The starting design is an 82-residue minibinder that lays its first strand along a strand of the addiction module toxin RelE from Methanosarcina, and rests its first helix against the neighbouring helices.

Target sequence: MTDAYDLIFSDAFISSVKRIQKKDKKLYDSIKHKASEIVNNPYRYKNLRYDMSGLSRVHIGHFVLSFSIDEDTKTVTFEDFEHHDNAY

Starting design: QRYEYRVTLRPAPEGLPAAGAYLLRMRKRRVREDEPEVLEEVDVLAPEEAVPDVLFALLMEDAEFAARYAAGVYRELLEEAQ

Predicted starting complex, target first:
Amino acid sequence: MTDAYDLIFSDAFISSVKRIQKKDKKLYDSIKHKASEIVNNPYRYKNLRYDMSGLSRVHIGHFVLSFSIDEDTKTVTFEDFEHHDNAY
Amino acid sequence: QRYEYRVTLRPAPEGLPAAGAYLLRMRKRRVREDEPEVLEEVDVLAPEEAVPDVLFALLMEDAEFAARYAAGVYRELLEEAQ
């Protein structure tokens, strides 16, 4: 982790995850697991950066976790977590 | 009011009682164009296997869980190492 990325979590991401934590423990645990995978190896997700928004997206069930990776500042920003129907 | 949480995660300095641990530093900030306002700053020492749980407990503002890792002794040791 000596060259690990700094992490930013947006208010939108946090608000969404707080609601899920209260009502769906399994989904909350999946979010923690996926976020940990992204934090530990952001380069594994670099090829997801080619969409028009510059966001990388991963699916957890019917939800989409959106994040960005800034290679110049070595920062991962967790931008949003929302249902698939609302993500597009 | 828009906020963000900035977190840094680094291996704990040698000589601390929690060998193999990581230092999590979290800052809750109000997002502004000019001078972001830091609203809250927390330093927590956690073993590697607990990092995802500790990170999300801090983000969810679970004060009881976070207090377990923010013991004053560890915080004082980290401050002296700086």

The binder's Tyr3, Tyr5 and Val7 form backbone hydrogen bonds with target Asp11, Phe9 and Leu7. On the binder's helix, Leu55, Phe56, Leu59 and Met60 cover a largely hydrophobic target surface that includes Phe9, Ile14, Val17 and Tyr28. Around them, binder Arg10, Asp53 and Glu61 form salt bridges with target Asp6, Lys32 and Lys18, respectively. All structures here are computed, so every effect on binding is a prediction, not a measurement.

Trial 1 changes the binder's phenylalanine 56 to leucine and leucine 59 to valine. Binding is probably indistinguishable from that of the starting design, which is retained. Phe56 reaches target Phe13, Val17, Tyr28, Ile31, Lys32 and Ala35, whereas leucine keeps only Tyr28 and Lys32. Val59 still meets target Phe9 and Ile14. Smaller side chains seem tolerable here when they remain hydrophobic.

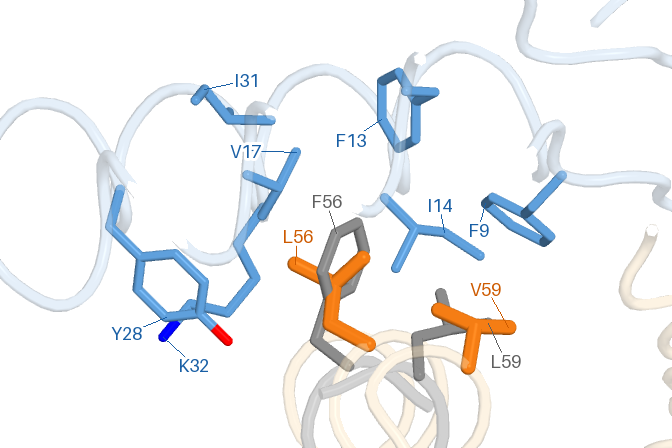
Leucine 56 and valine 59 near target Phe9, Ile14, Tyr28 and Lys32, with old side chains gray, new ones orange and target residues blue. The close-ups each come from a single predicted structure, whose polar contacts are dashed; a bond that most other predictions lack is treated as absent in the text.

Trial 2 changes leucine 59 to glutamine and methionine 60 to serine. The binding outlook is strongly negative, and no reliable complex is modelled. Met60 ordinarily spans target Ile14, Val17, Lys18, Gln21 and Tyr28, so two polar replacements probably leave this surface poorly covered.

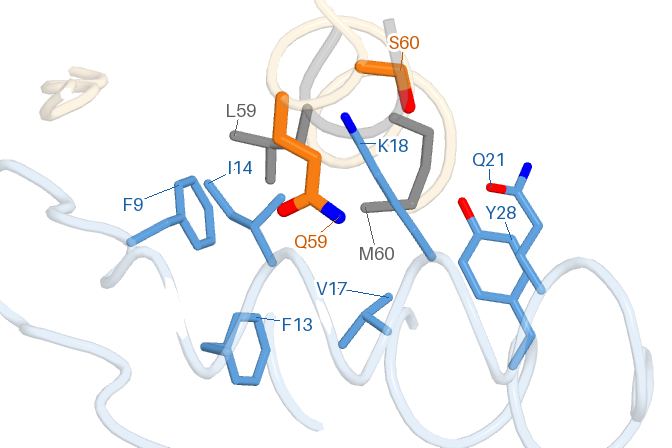
Glutamine 59 and serine 60 with target Phe9, Ile14, Val17 and Tyr28.

Trial 3 changes valine 7 to isoleucine, threonine 8 to glycine and glutamate 61 to lysine. The variant is predicted to bind less tightly than the best design so far. Ile7 keeps its backbone bond to target Leu7 but loses the packing against it, and Lys61 gives up the salt bridge with target Lys18. Glycine may also loosen the strand.

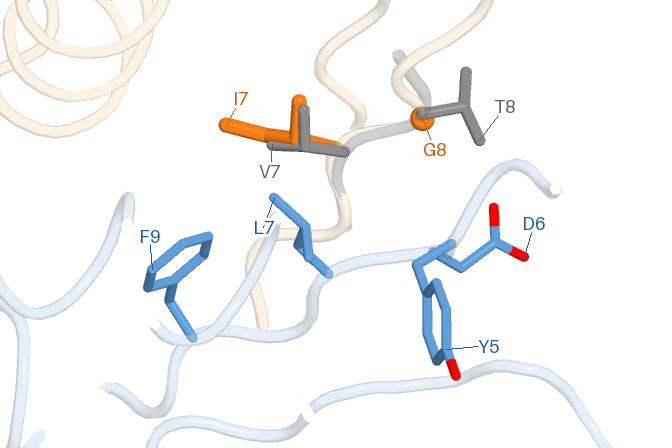
Isoleucine 7 and glycine 8 beside target Asp6, Leu7 and Phe9.

Trial 4 changes leucine 9 to phenylalanine, phenylalanine 56 to alanine and leucine 59 to glutamate. The predicted effect is highly unfavorable, with no dependable placement on the target. Leu9 only grazes target Ala4, so the likelier causes are the lost ring at 56 and a charge facing target Phe9 and Ile14.

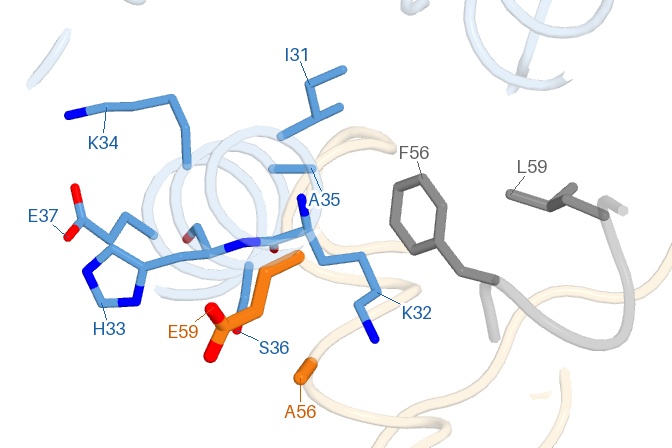
Alanine 56 and glutamate 59, laid onto the earlier design's pose, with target Ile31, Lys32 and Ala35.

Trial 5 changes tyrosine 5 to arginine and valine 51 to isoleucine. The pair is expected to strengthen the complex, and becomes the best design so far. Arg5 preserves tyrosine's backbone bond to target Phe9 and its packing on Ile14, and adds a salt bridge to Asp11, although it lies near the positive Lys18. Residue 51 has no lasting target contact, but the two changes are not tested apart.

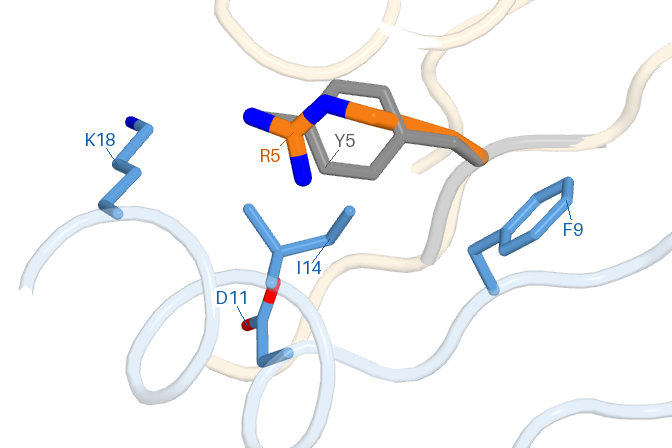
Arginine 5 among target Phe9, Asp11, Ile14 and Lys18.

Trial 6 changes glutamate 4 to arginine and methionine 60 to leucine. In silico, affinity should hardly shift, and neither change is kept. Arg4 rests on target Ile8 as glutamate does. Leu60 loses target Ile14 but preserves methionine's other contacts, apparently an adequate hydrophobic substitute here.

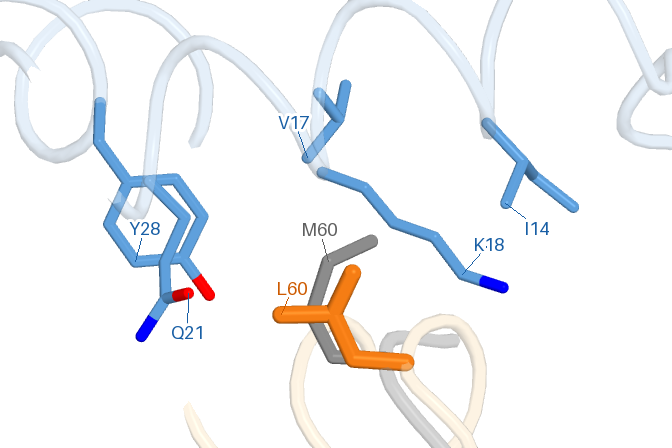
Leucine 60 with target Ile14, Val17, Lys18, Gln21 and Tyr28.

Trial 7 changes threonine 8 to aspartate, leucine 45 to phenylalanine and proline 52 to threonine. Binding is probably tighter, and all three are carried forward. Proline merely leans on target Ser36, while threonine hydrogen-bonds to it and also touches Lys32. That may outweigh Asp8 sitting near the like-charged target Asp6, and the loss of Arg5's salt bridge. Phe45, on the binder's third strand, stays off the interface, and no single change can be credited.

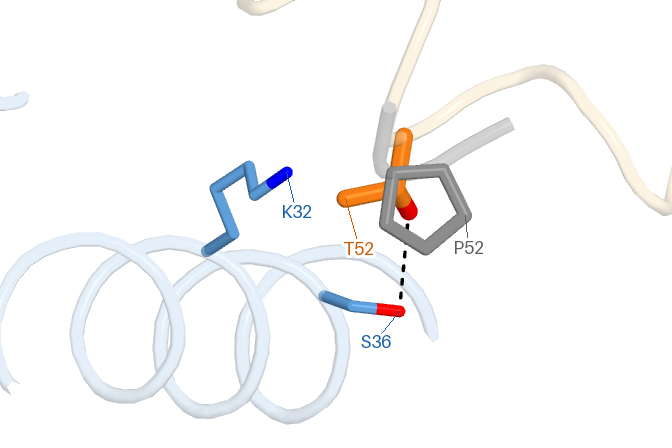
Threonine 52 beside target Lys32 and Ser36.

Trial 8 changes glutamate 4 to proline, arginine 5 to glutamine and leucine 59 to tyrosine. The outlook for binding is much worse, and the model finds no convincing arrangement. Proline may distort the pairing strand, glutamine removes a charge near target Asp11, and tyrosine could crowd target Phe9.

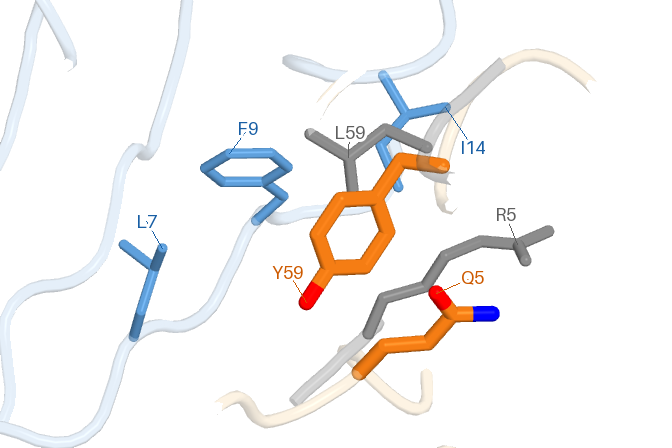
Tyrosine 59 and glutamine 5 with target Leu7, Phe9 and Ile14.

Trial 9 changes methionine 26 to leucine, methionine 60 to leucine and alanine 81 to leucine. The modelled complex is weaker than that of the best design so far. Leu60 keeps methionine's contacts, and the other two sites lie away from the target. Thr52 loses its hold on target Ser36, which may matter, though the altered side chains offer no direct explanation.

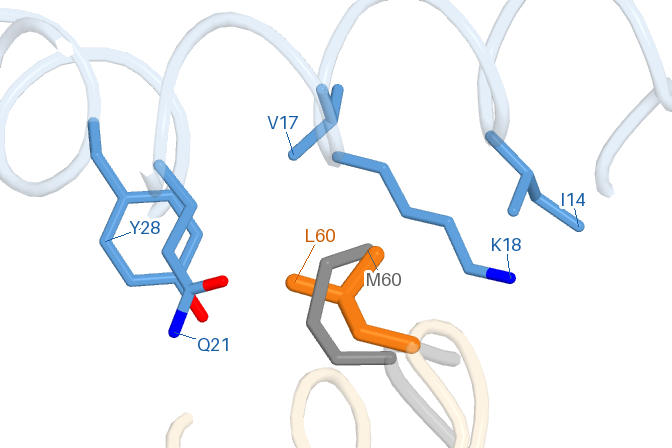
Leucine 60 near target Val17, Lys18, Gln21 and Tyr28.

Trial 10 changes glutamate 4 to glutamine, phenylalanine 56 to lysine and leucine 59 to isoleucine. The computed effect is severely unfavorable, leaving the binder's position uncertain. The changes at 4 and 59 are conservative, so suspicion falls on lysine, which brings a charge to the hydrophobic site beside target Lys32.

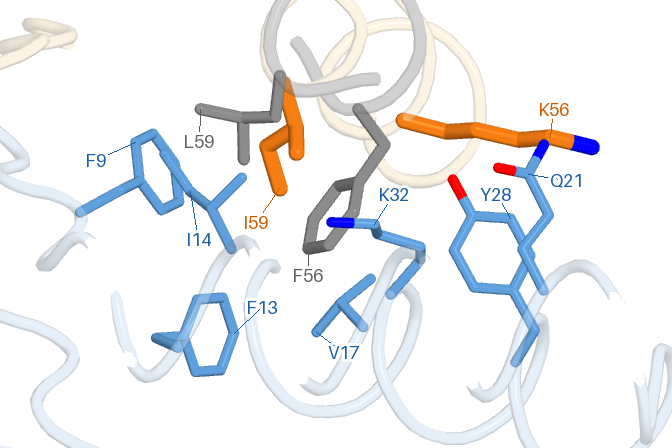
Lysine 56 and isoleucine 59 with target Phe9, Phe13, Tyr28 and Lys32.

Trial 11 changes glutamate 4 to proline, phenylalanine 56 to proline and glutamate 61 to aspartate. These are expected to weaken the complex greatly, and no trustworthy structure emerges. Proline lacks a backbone hydrogen to donate, so both strand and helix may suffer. The ring at 56 is also gone, and the shorter aspartate may not reach target Lys18.

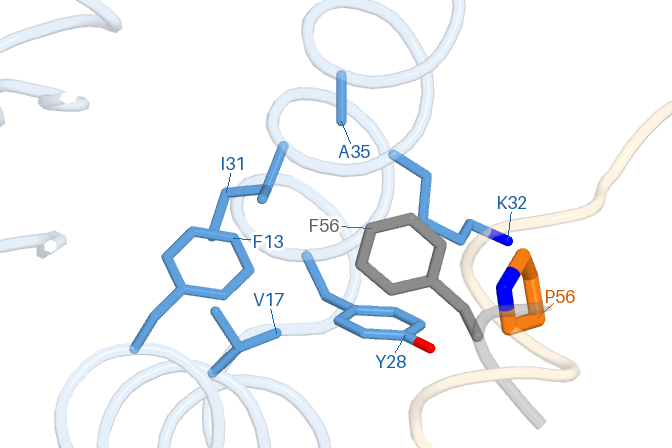
Proline 56 with target Phe13, Val17, Tyr28, Ile31, Lys32 and Ala35.

Trial 12 changes glutamate 4 to lysine and valine 7 to proline. In silico, affinity should fall sharply, and the binder has no settled placement. Since trial 6 tolerates a positive residue at 4, proline is the likelier cause, disrupting the backbone pairing with target Leu7.

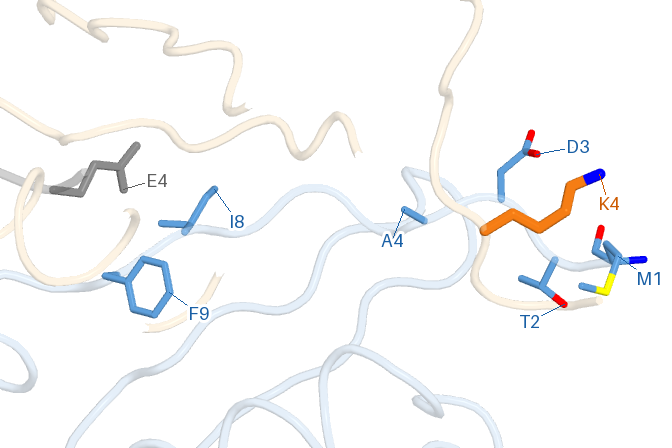
Lysine 4, laid onto the earlier design's pose, with target Ile8 and Phe9.

Trial 13 changes arginine 6 to methionine, valine 7 to leucine and leucine 55 to tryptophan. Binding is probably far looser. In the best design so far, Arg6 lies against target Ile8 and forms a salt bridge with Asp6, and methionine does neither. The new Leu7 loses its backbone bond. Trp55 trades target Phe9 for Leu7, Ala35, Ser36 and Val39, and its bulk may pry the strands apart.

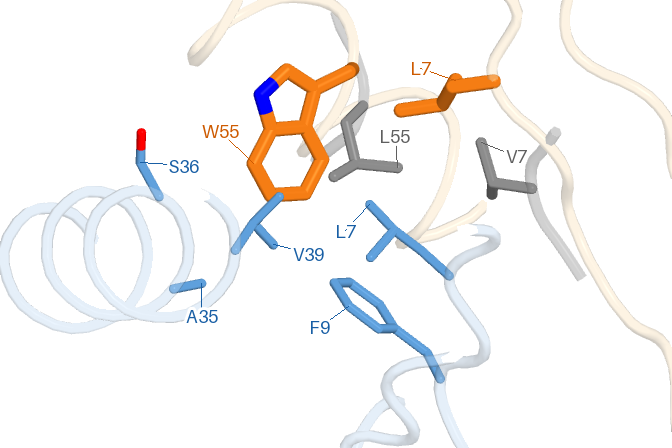
Tryptophan 55 and leucine 7 with target Leu7, Phe9, Ala35, Ser36 and Val39.

Trial 14 changes glutamate 4 to arginine and proline 17 to alanine. The binding outlook is likely negative. Arg4 keeps target Ile8 and adds contact with Ser10 and a salt bridge to Glu79, so the contacts do not explain the decline. Pro17 lies off the interface, but may help to stiffen its loop.

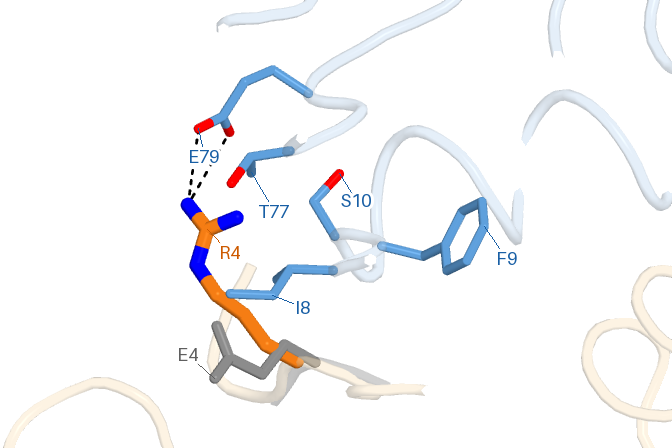
Arginine 4 near target Ile8, Ser10 and Glu79.

Trial 15 changes arginine 6 to aspartate and arginine 10 to asparagine. The variant is predicted to bind much less tightly. Both salt bridges to target Asp6 vanish, and neither replacement makes a firm contact. This acidic spot appears to need a positive partner.

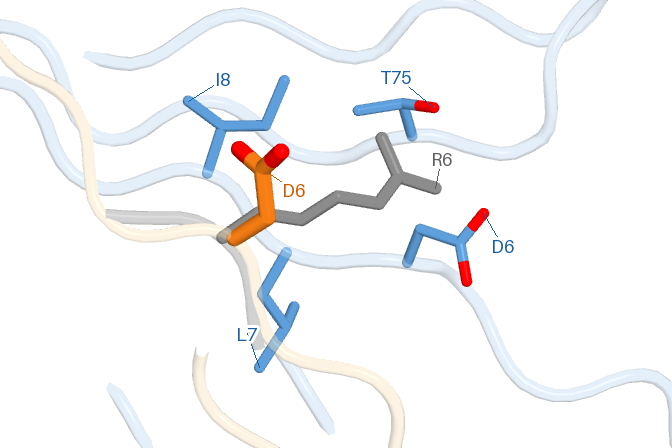
Aspartate 6 on the binder beside target Asp6, Leu7 and Ile8.

Trial 16 changes arginine 6 to asparagine, phenylalanine 56 to tyrosine and methionine 60 to glutamate. The predicted effect is strongly unfavorable, with no credible docked structure. Asparagine cannot form arginine's salt bridge, while a hydroxyl at 56 and a carboxylate at 60 would probably be costly to bury near target Val17 and Tyr28.

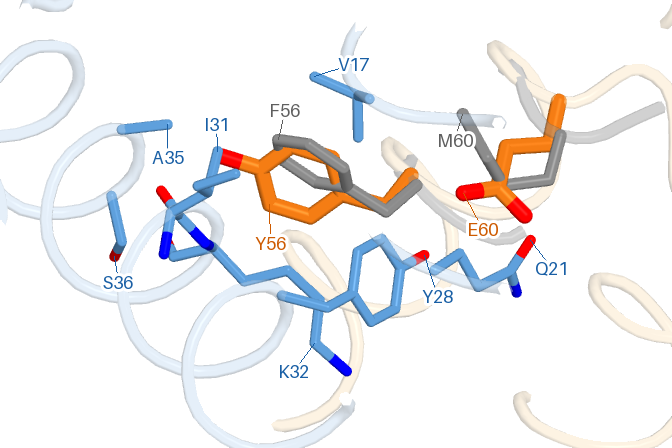
Tyrosine 56 and glutamate 60, laid onto the earlier design's pose, with target Val17, Gln21, Tyr28 and Lys32.

Trial 17 changes tyrosine 3 to arginine, lysine 28 to phenylalanine and aspartate 53 to proline. The complex is expected to weaken markedly, and cannot be modelled reliably. Tyr3 binds through its backbone and the binder's Lys28 has no steady partner. Pro53, which removes the salt bridge to target Lys32 and may distort the helix, is a plausible cause.

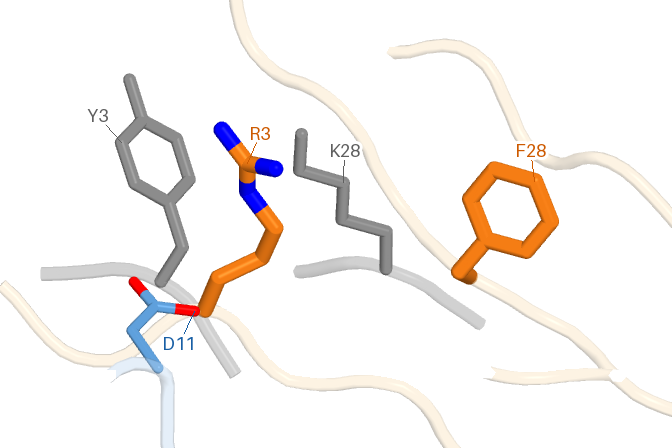
The changes to arginine 3 and phenylalanine 28, with target Asp11.

Trial 18 changes arginine 6 to isoleucine, leucine 55 to valine and methionine 60 to leucine. In silico, affinity should drop substantially. Ile6 keeps target Ile8 but loses Asp6, Val55 still touches Phe9, and Leu60 loses Val17. Thr52 also lets go of target Ser36. Every variant lacking Arg6 fares far worse, though each carries other changes.

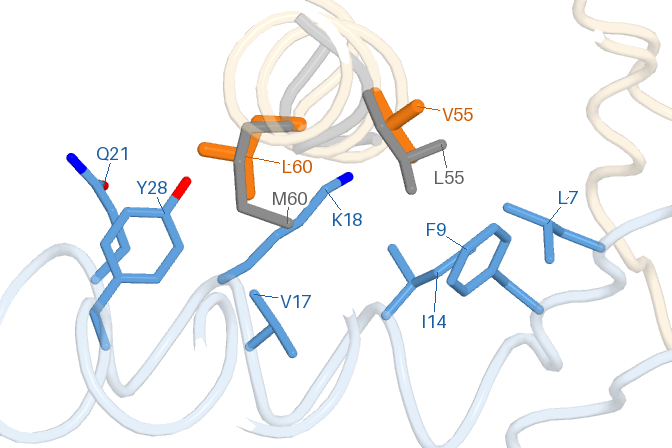
Leucine 60 and valine 55 with target Phe9, Val17, Lys18 and Tyr28.

The best design overall comes from trial 7. It carries Arg5, Asp8, Phe45, Ile51 and Thr52, has a confidently modelled interface, and is predicted to bind more tightly than the starting design.

Final design: QRYERRVDLRPAPEGLPAAGAYLLRMRKRRVREDEPEVLEEVDVFAPEEAITDVLFALLMEDAEFAARYAAGVYRELLEEAQ

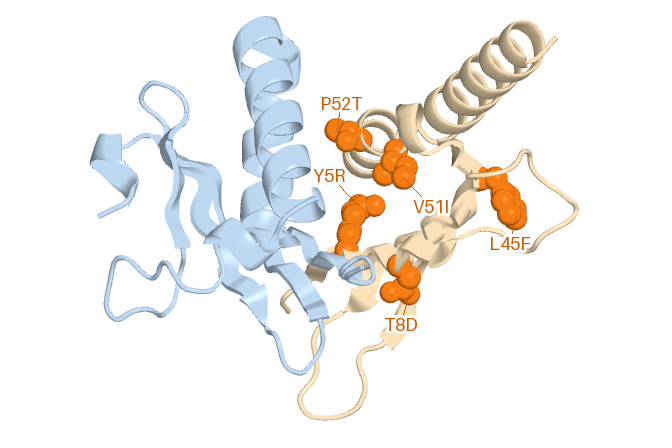
The final complex, with the target pale blue, the binder pale orange and side chains that differ from the start as orange spheres.

Against this target, the predictions favor a regular binder strand whose positions 3, 5 and 7 pair with the target's backbone, with arginines at 6 and 10 facing target Asp6. On the helix, they favor hydrophobic side chains at 55, 56, 59 and 60, with Phe56 making the broadest contact. At the edges, they favor acidic residues at 53 and 61 for target Lys32 and Lys18. Arginine at 5 and a small hydrogen-bonding residue at 52 also look useful, although neither is tested alone. The predictions argue against prolines within the pairing strand or in place of helix residues 53 and 56, polar or charged groups on the hydrophobic face, and the removal of positive charge near target Asp6.